# Antibody substitutions against lichenan-specific phosphotransferase enzyme IIA

The target is the bacterial lichenan-specific phosphotransferase enzyme IIA component.

Target sequence: MEEIIMNLIVHSGEVRSYSMEAIQCAKKGEIDEAKELIEKASTELSEAHNVQTSLIQKEASGEKTEISLLMVHAQDHLMTSMTLKYLASEIIEIHEELRKR

Starting antibody Fv, numbered sequentially along each chain: VH: QVQLVQSGAEVKKPGASVKVSCKASGYTISSYRLEWVRQAPRQGLEWMGEIDLETGKSRLNQKFKDRVTMTRDTSTSTVYMELSSLRSEDTAVYYCARLDPVIFTAYWGQGTLVTVSS VL: DIVMTQTPLSLSVTPGQPASISCRSSQSLLRFNGKSSLYWYLHKPGQPPQLLIYEASNRASGVPDRFSGSGSGTDFTLKISRVEAEDVGVYYCMQAKGVRSTFGGGTKVEIK

Co-folded model of the target and the binder:
Amino acid sequence: MEEIIMNLIVHSGEVRSYSMEAIQCAKKGEIDEAKELIEKASTELSEAHNVQTSLIQKEASGEKTEISLLMVHAQDHLMTSMTLKYLASEIIEIHEELRKR
Amino acid sequence: QVQLVQSGAEVKKPGASVKVSCKASGYTISSYRLEWVRQAPRQGLEWMGEIDLETGKSRLNQKFKDRVTMTRDTSTSTVYMELSSLRSEDTAVYYCARLDPVIFTAYWGQGTLVTVSS
Amino acid sequence: DIVMTQTPLSLSVTPGQPASISCRSSQSLLRFNGKSSLYWYLHKPGQPPQLLIYEASNRASGVPDRFSGSGSGTDFTLKISRVEAEDVGVYYCMQAKGVRSTFGGGTKVEIK
Repeated sequence: MEEIIMNLIVHSGEVRSYSMEAIQCAKKGEIDEAKELIEKASTELSEAHNVQTSLIQKEASGEKTEISLLMVHAQDHLMTSMTLKYLASEIIEIHEELRKR
Repeated sequence: QVQLVQSGAEVKKPGASVKVSCKASGYTISSYRLEWVRQAPRQGLEWMGEIDLETGKSRLNQKFKDRVTMTRDTSTSTVYMELSSLRSEDTAVYYCARLDPVIFTAYWGQGTLVTVSS
Repeated sequence: DIVMTQTPLSLSVTPGQPASISCRSSQSLLRFNGKSSLYWYLHKPGQPPQLLIYEASNRASGVPDRFSGSGSGTDFTLKISRVEAEDVGVYYCMQAKGVRSTFGGGTKVEIK
């Protein structure tokens, strides 16, 4: 259980960090670098999603999963990081378009 | 228990290509990134690039961009690094590696010696 | 790319004595999570590299507490409080903040 919580928190944190770095690259006109950082964020998001998927599969097979406030908090980190990554992608696109003008 | 097992040593002539494999076992999540690092004799460690096993996309050291191709075969959990137009300075031990950020440990292959001799 | 400069190039240390290795980056390695993307590796002859320190100051799993990392931003230090024979090898710092990682030039540690 602590391993699952740590996995979600660690990978979600990586998503957030890469997303924020990508935005900073875009603001400096480094669009290709920003896109590469978003790709790194996407991989971290998939790592966290695989942990969640494994938990769902165990529950479907009849294994009970203990749910704690820390687990709920970790899920919030995953969801908010996903939203941040998608918004970072939109911000990068906006900066890319602005530089064409 | 994660293991990274690399293909065996190779001897090549200048101008040839070499393809080194890295097979993962004990850890089957296909969405991680795997890196390649080399060390030439009497030289330091040199990062060559990484491949995203989910998408197959790679990010390469610009020094090697035109000569390195990284690919994966998800059905066998195997990653490949191909270095073309070999030169004598490409003689090195080539490592594949993965950092696990959750348990803060690094997994390294045993290394593959590639010797380029005329 | 971010340039990593290590000093000294080599150290010769009496067993049981401390050692200190410096690493300087050409740009700040500080990430938005408040941590520096700086890693220390030990490369012993005949073995793959071994992770010692992650995020500048955290010991990797299984690493003895005589190893400690410190620093932030652009200046980082690896300390070995009491050098043992098994600590012989070449130490590398590495940054992973950018899209592409880079290693320092290495510091060879030997026993007198």

Every structure and outcome here is a computer prediction, with nothing measured in an assay.

## 1. Heavy-chain Arg59Val

Arg59Val, in CDR-H2, is predicted to impair binding relative to the starting design. Arginine lies against target Glu36 and Lys40 and forms a salt bridge with Glu36, which the short, neutral valine only grazes. Light-chain Arg100 picks up a salt bridge to that glutamate, but apparently does not compensate. The starting design remains the current lead.

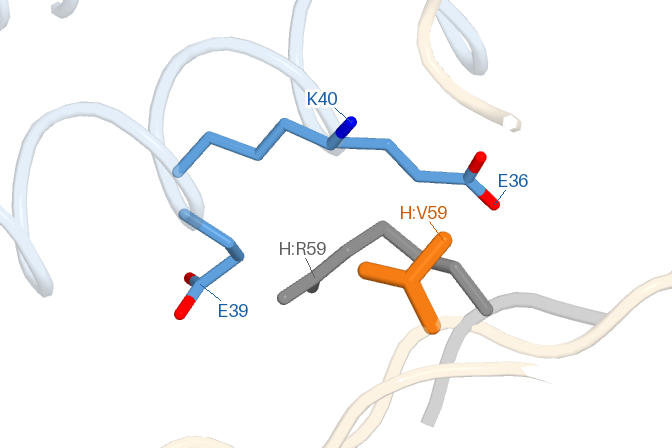
Heavy-chain Arg59Val, with the old side chain in gray, the new one in orange, and target Glu36, Glu39 and Lys40 in blue. Each close-up shows one of several predicted models, with close polar atoms joined by dashes; the discussion ignores those that don't recur across predictions.

## 2. Light-chain Phe32Leu

Predicted affinity decreases with Phe32Leu in CDR-L1. Phenylalanine rests on target Met20 and Gln24, while leucine keeps Met20 and trades Gln24 for Glu21. Light-chain Arg31 also gains a salt bridge to target Glu21. Since both side chains at position 32 are hydrophobic, the loss may reflect leucine's shorter reach or branched shape.

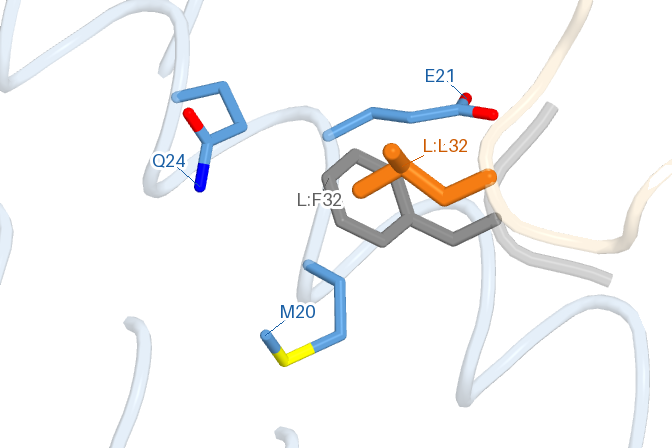
Light-chain Phe32Leu beside target Met20, Glu21 and Gln24.

## 3. Heavy-chain Glu50Asp

Glu50Asp, in CDR-H2, brings a large predicted loss. Glutamate forms a salt bridge with target Lys40. Aspartate has the same charge but is one methylene shorter, so it may fall short of the lysine. The mutant cannot be placed reliably on the target, which leaves that explanation unconfirmed.

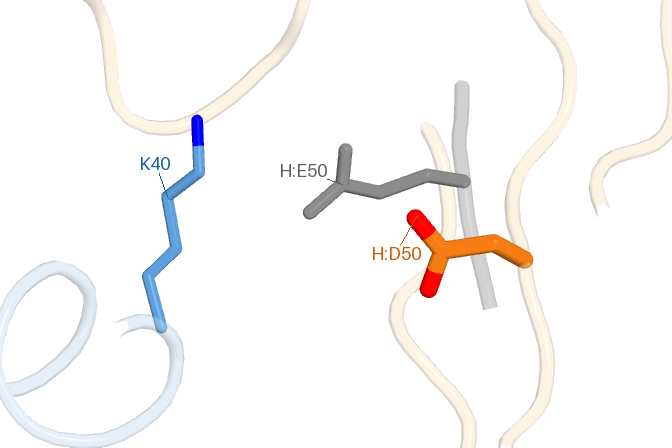
Heavy-chain Glu50Asp with target Lys40.

## 4. Heavy-chain Arg33Pro

The CDR-H1 substitution Arg33Pro gives a predicted loss. Arginine does several jobs on the target: it hydrogen-bonds to Tyr18 and the Lys40 backbone, leans on Lys40, and forms a salt bridge with Glu44. Proline, with no charge or hydrogen-bond donor, merely brushes Thr43. Heavy-chain Arg59 also loses its hold on target Glu36, and new polar contacts from the light chain do not appear to make up the difference.

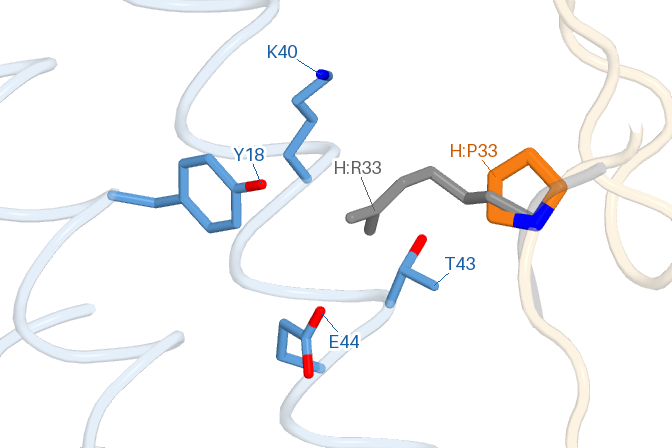
Heavy-chain Arg33Pro among target Tyr18, Lys40, Thr43 and Glu44.

## 5. Light-chain Arg31Tyr

With Arg31Tyr in CDR-L1, predicted affinity decreases sharply. Arginine makes a salt bridge to target Glu14, which a neutral tyrosine cannot reproduce. The modelled complex is too uncertain to show what the ring does instead, so either the missing charge or the new shape could be responsible.

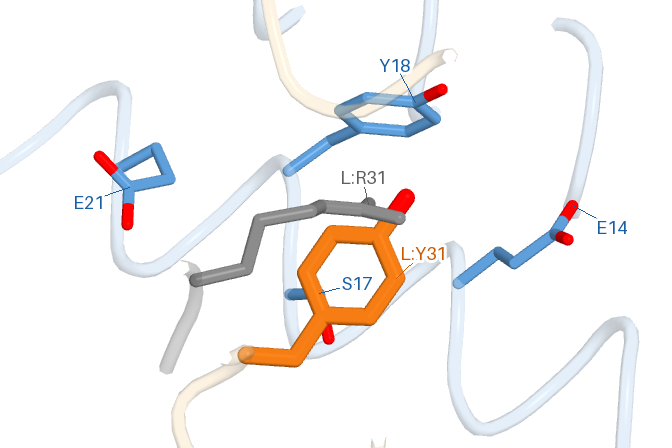
Light-chain Arg31Tyr near target Glu14, Ser17, Tyr18 and Glu21.

## 6. Light-chain Phe32Ser

Phe32Ser is predicted to impair binding severely. It replaces the CDR-L1 ring that covers target Met20 and Gln24 with a small polar group, and no dependable binding arrangement emerges. The loss is larger than with leucine, suggesting that this position needs enough side chain to lie across the target helix.

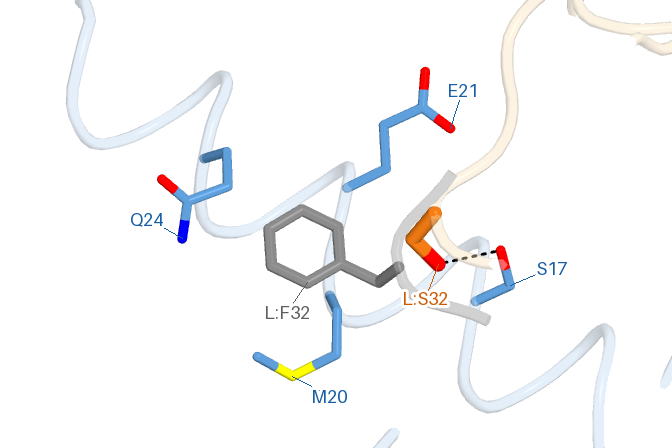
Light-chain Phe32Ser with target Ser17, Met20, Glu21 and Gln24.

## 7. Light-chain Arg31Gln

A large predicted loss follows Arg31Gln. Glutamine is flexible and can donate hydrogen bonds, but has no charge to pair with target Glu14. Its contacts cannot be read, because the antibody's placement is uncertain. With two quite different neutral residues faring so poorly, positive charge looks like the important feature at this CDR-L1 position.

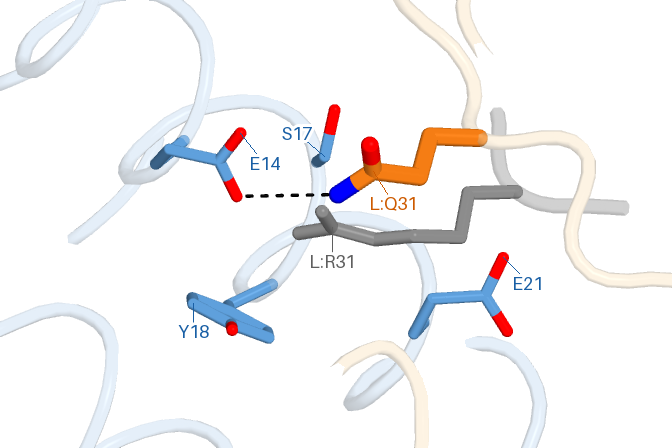
Light-chain Arg31Gln alongside target Glu14, Ser17, Tyr18 and Glu21.

## 8. Light-chain Val99Arg

In CDR-L3, Val99Arg causes a steep decrease in predicted affinity. Valine nestles against target Glu33, Glu36 and Leu37, and its backbone hydrogen-bonds to Lys40. The nearby glutamates might seem to invite an arginine, but the space may suit only a compact, nonpolar side chain. There is no trustworthy model of the mutant complex to check this against. The starting design is still the current lead.

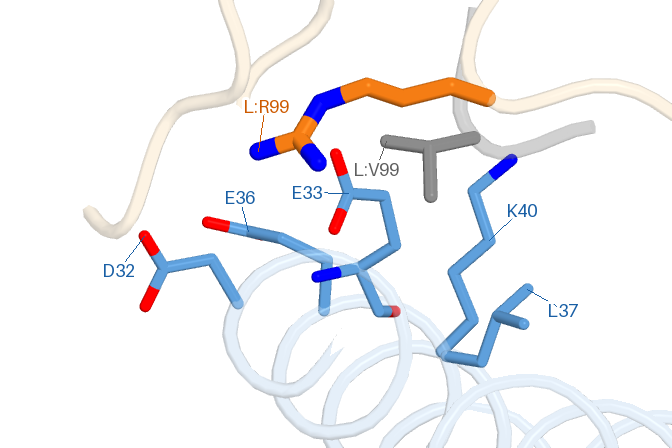
Light-chain Val99Arg, overlaid on the earlier design's pose, with target Asp32, Glu33, Glu36, Leu37 and Lys40.

## 9. Heavy-chain Pro101Lys

Pro101Lys, in CDR-H3, is predicted to improve binding. Proline sits against target Val10, whereas lysine extends along Glu14 and forms salt bridges with both Glu14 and Glu44. A long, positive side chain plausibly suits this acidic patch.

Elsewhere, the backbone of heavy-chain Ser30 gains a hydrogen bond to target His11, and light-chain Arg31 settles against target Tyr18 and Glu21. Heavy-chain Glu54 loses its hydrogen bond to target Ser46. This mutant becomes the current lead.

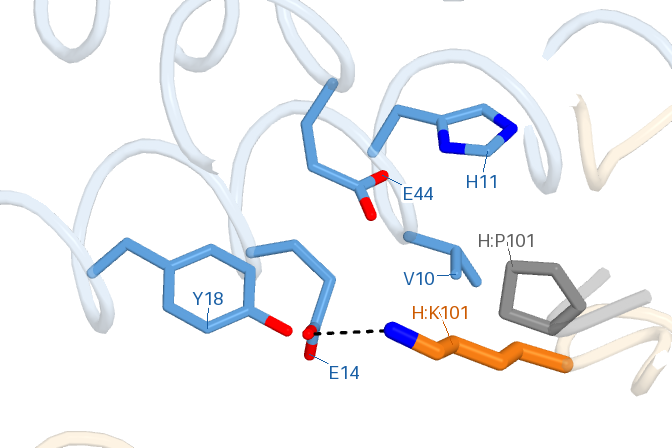
Heavy-chain Pro101Lys with target Val10, His11, Glu14, Tyr18 and Glu44.

## 10. Light-chain Lys97Phe

Predicted affinity increases when Lys97Phe is added in CDR-L3. Direct contacts do little to explain why: lysine only skims target Glu21 and Leu37, and phenylalanine only skims Glu21.

The effect may be indirect. Heavy-chain Arg59 gains a salt bridge to target Glu39, heavy-chain Val102 meets target Asn7, and light-chain Phe32 meets target Ser17. Meanwhile, heavy-chain Ile29 and Ser30 give up contacts near the target's N-terminus. The current lead now carries this substitution along with heavy-chain Pro101Lys.

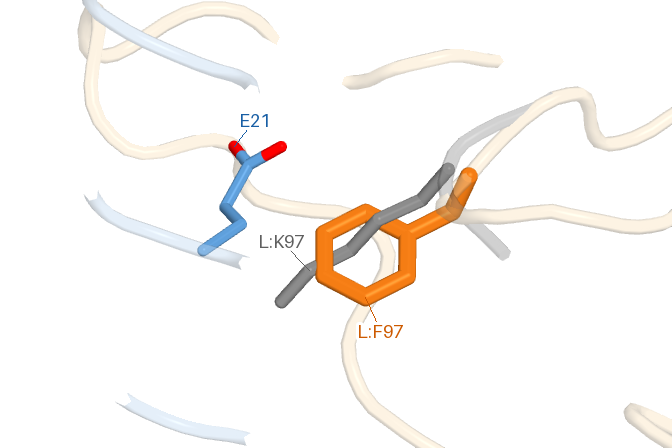
Light-chain Lys97Phe near target Glu21.

## 11. Light-chain Phe32Thr

Phe32Thr produces a predicted loss. In the current lead, this CDR-L1 phenylalanine lies across target Ser17, Met20 and Glu21, with a backbone hydrogen bond to Glu21. Threonine retains all of these except the Ser17 contact. As with leucine and serine, a shorter side chain seems to cover this surface less well, and the substitution is not kept.

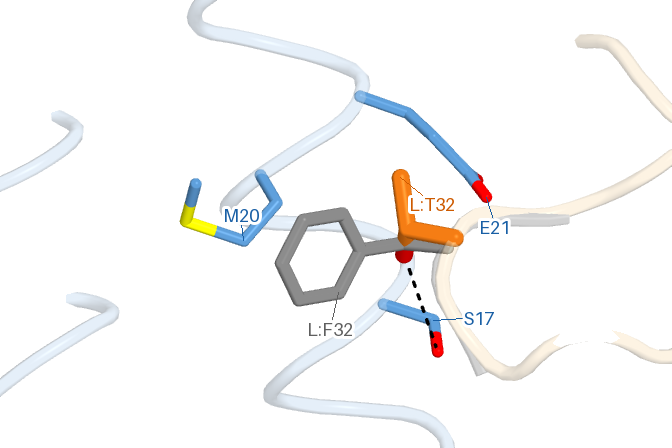
Light-chain Phe32Thr beside target Ser17, Met20 and Glu21.

## 12. Heavy-chain Asp52Leu

The CDR-H2 substitution Asp52Leu is predicted to impair binding. Aspartate both touches and hydrogen-bonds to target Thr43, while leucine only touches it. Heavy-chain Arg33 also loses its contacts with target Lys40 and its salt bridge to Glu44, although heavy-chain Arg98 gains a bridge to target Glu47. The aspartate may therefore matter partly by holding Arg33 in position. The current lead is unchanged.

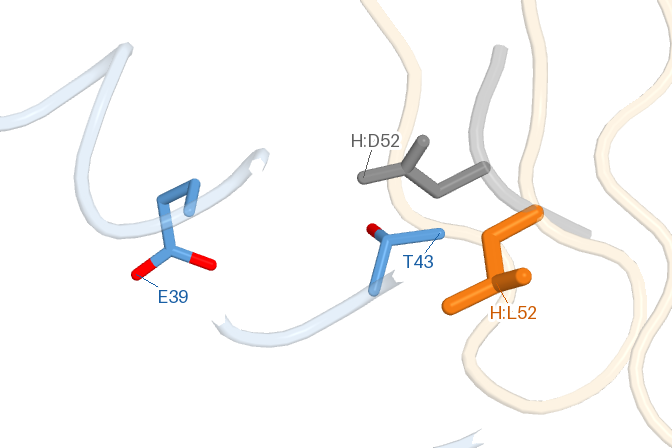
Heavy-chain Asp52Leu with target Glu39 and Thr43.

## 13. Heavy-chain Tyr32Pro

Tyr32Pro, in CDR-H1, yields a predicted gain. Tyrosine engages only target Glu47, through packing and a backbone hydrogen bond. Proline gives up that bond but fits against Thr43, Glu44 and Glu47 together. Its compact ring may sit more snugly on the helix, and may also stiffen the loop.

Nearby, heavy-chain Arg33 takes over the hydrogen bond to target Thr43 from heavy-chain Asp52, which now lies close to the like charge of target Glu39. The substitution joins the current lead.

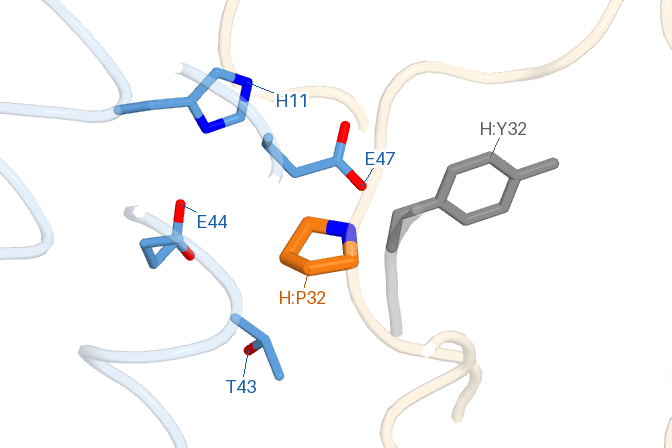
Heavy-chain Tyr32Pro among target His11, Thr43, Glu44 and Glu47.

## 14. Heavy-chain Asp52Phe

Predicted affinity decreases greatly with Asp52Phe. Phenylalanine keeps CDR-H2 in contact with target Thr43 and removes the negative charge near Glu39, which might sound helpful. However, heavy-chain Pro32 comes away from target Thr43, and heavy-chain Arg33 loses its hydrogen bond to the target Lys40 backbone. Like leucine, the bulky ring seems to disturb neighboring CDR-H1, outweighing new contacts from heavy-chain Ile29 and Glu54.

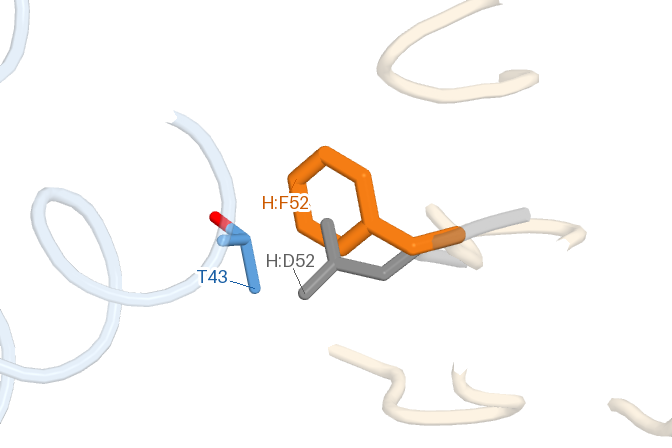
Heavy-chain Asp52Phe near target Thr43, with the previous binder overlaid on the new pose.

## 15. Heavy-chain Arg59Gln

Arg59Gln results in a predicted loss. In the current lead, this CDR-H2 arginine runs along target Glu36 and Lys40 and forms a salt bridge with Glu39. Glutamine keeps only the Glu36 contact. Together with the valine mutant, this suggests that reaching a glutamate with a positive charge is worth more than any repulsion from Lys40. Arginine stays.

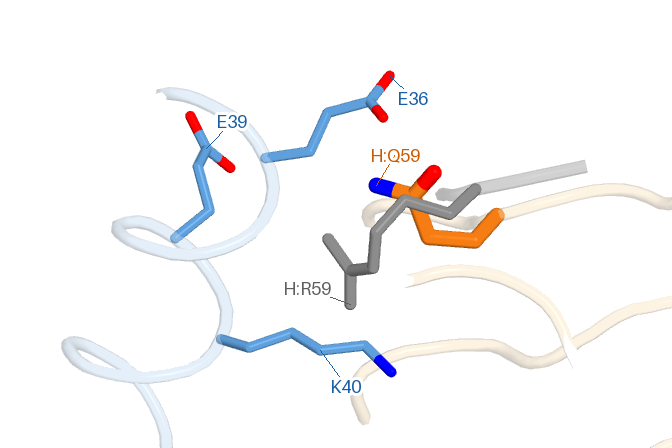
Heavy-chain Arg59Gln alongside target Glu36, Glu39 and Lys40.

## 16. Heavy-chain Glu54Asp

Glu54Asp, in CDR-H2, leaves predicted affinity about the same. Aspartate preserves the hydrogen bond to target Ser46 and adds packing and a hydrogen bond at Thr43. Heavy-chain Ser30 gains hydrogen bonds to target Asn7 and His11, and heavy-chain Asp52 replaces Arg33 as a partner for Thr43. The extra bonds bring no clear benefit, perhaps because they displace similar bonds to water. The current lead keeps glutamate.

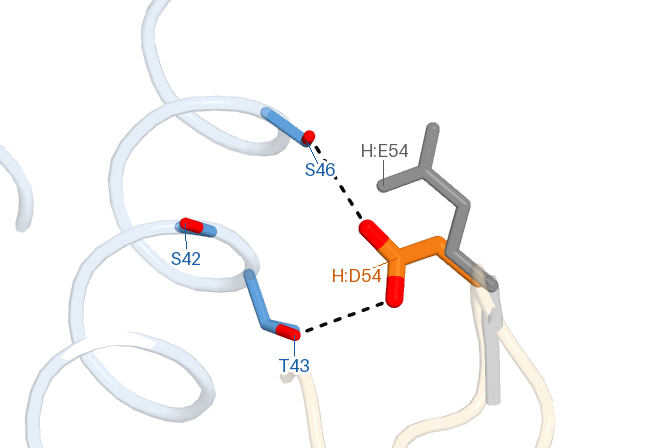
Heavy-chain Glu54Asp with target Ser42, Thr43 and Ser46.

## 17. Light-chain Phe32Lys

Predicted binding is essentially unchanged by Phe32Lys in CDR-L1. Lysine keeps the contact with target Met20 and the backbone hydrogen bond to Glu21, and touches Gln24 in place of Ser17. Its long aliphatic stem may stand in for the ring in a way that the shorter leucine, threonine and serine cannot.

Other changes may cancel out: light-chain Arg31 loses contacts with target Glu14 and Tyr18 but hydrogen-bonds to Ser17, and the light-chain Val99 backbone bonds to target Lys40. Phenylalanine stays in the current lead.

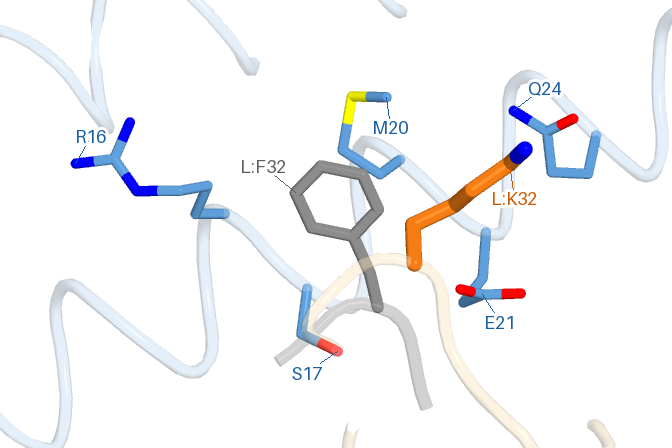
Light-chain Phe32Lys beside target Arg16, Ser17, Met20, Glu21 and Gln24.

## The best design and what this target wants

The best design combines heavy-chain Tyr32Pro and Pro101Lys with light-chain Lys97Phe. It shows a large predicted gain over the start, and its interface is modelled with confidence.

Final sequence: VH: QVQLVQSGAEVKKPGASVKVSCKASGYTISSPRLEWVRQAPRQGLEWMGEIDLETGKSRLNQKFKDRVTMTRDTSTSTVYMELSSLRSEDTAVYYCARLDKVIFTAYWGQGTLVTVSS VL: DIVMTQTPLSLSVTPGQPASISCRSSQSLLRFNGKSSLYWYLHKPGQPPQLLIYEASNRASGVPDRFSGSGSGTDFTLKISRVEAEDVGVYYCMQAFGVRSTFGGGTKVEIK

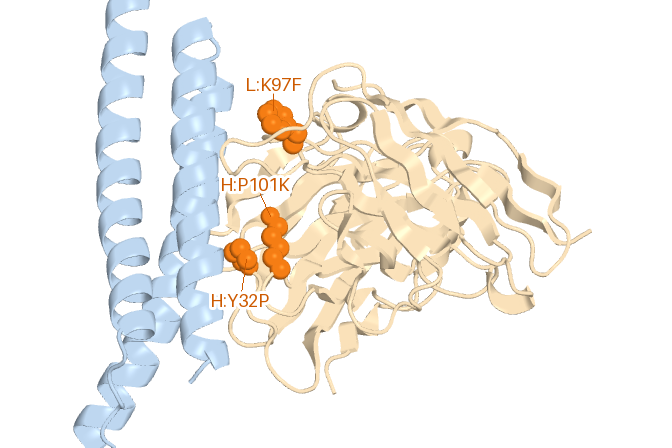
The final complex, with the target in pale blue, the binder in pale orange, and side chains that differ from the start as orange spheres.

The predictions favor long, positive side chains facing the glutamates on the target's helices. In the final design, light-chain Arg31 pairs with Glu14 and Glu21, heavy-chain Lys101 with Glu14, heavy-chain Arg33 with Glu44, heavy-chain Arg59 with Glu39, and light-chain Arg100 with Glu36. Target Lys40 calls for the opposite charge, apparently with the full reach of heavy-chain Glu50.

Around those charges, the predictions favor compact side chains at heavy-chain Pro32 and Asp52 and at light-chain Val99, and a far-reaching one, phenylalanine or lysine, at light-chain position 32 over target Met20. Phenylalanine is preferred to lysine at light-chain position 97, for reasons the contacts leave unclear. Either acidic residue serves at heavy-chain position 54.

The changes to avoid, according to these predictions, are neutralizing the arginines at heavy-chain positions 33 and 59 or light-chain position 31, shortening heavy-chain Glu50 or light-chain Phe32, and putting hydrophobic bulk at heavy-chain position 52. Arginine is also disfavored at light-chain position 99, so even on this acidic surface, added positive charge seems to help only where the side chain fits.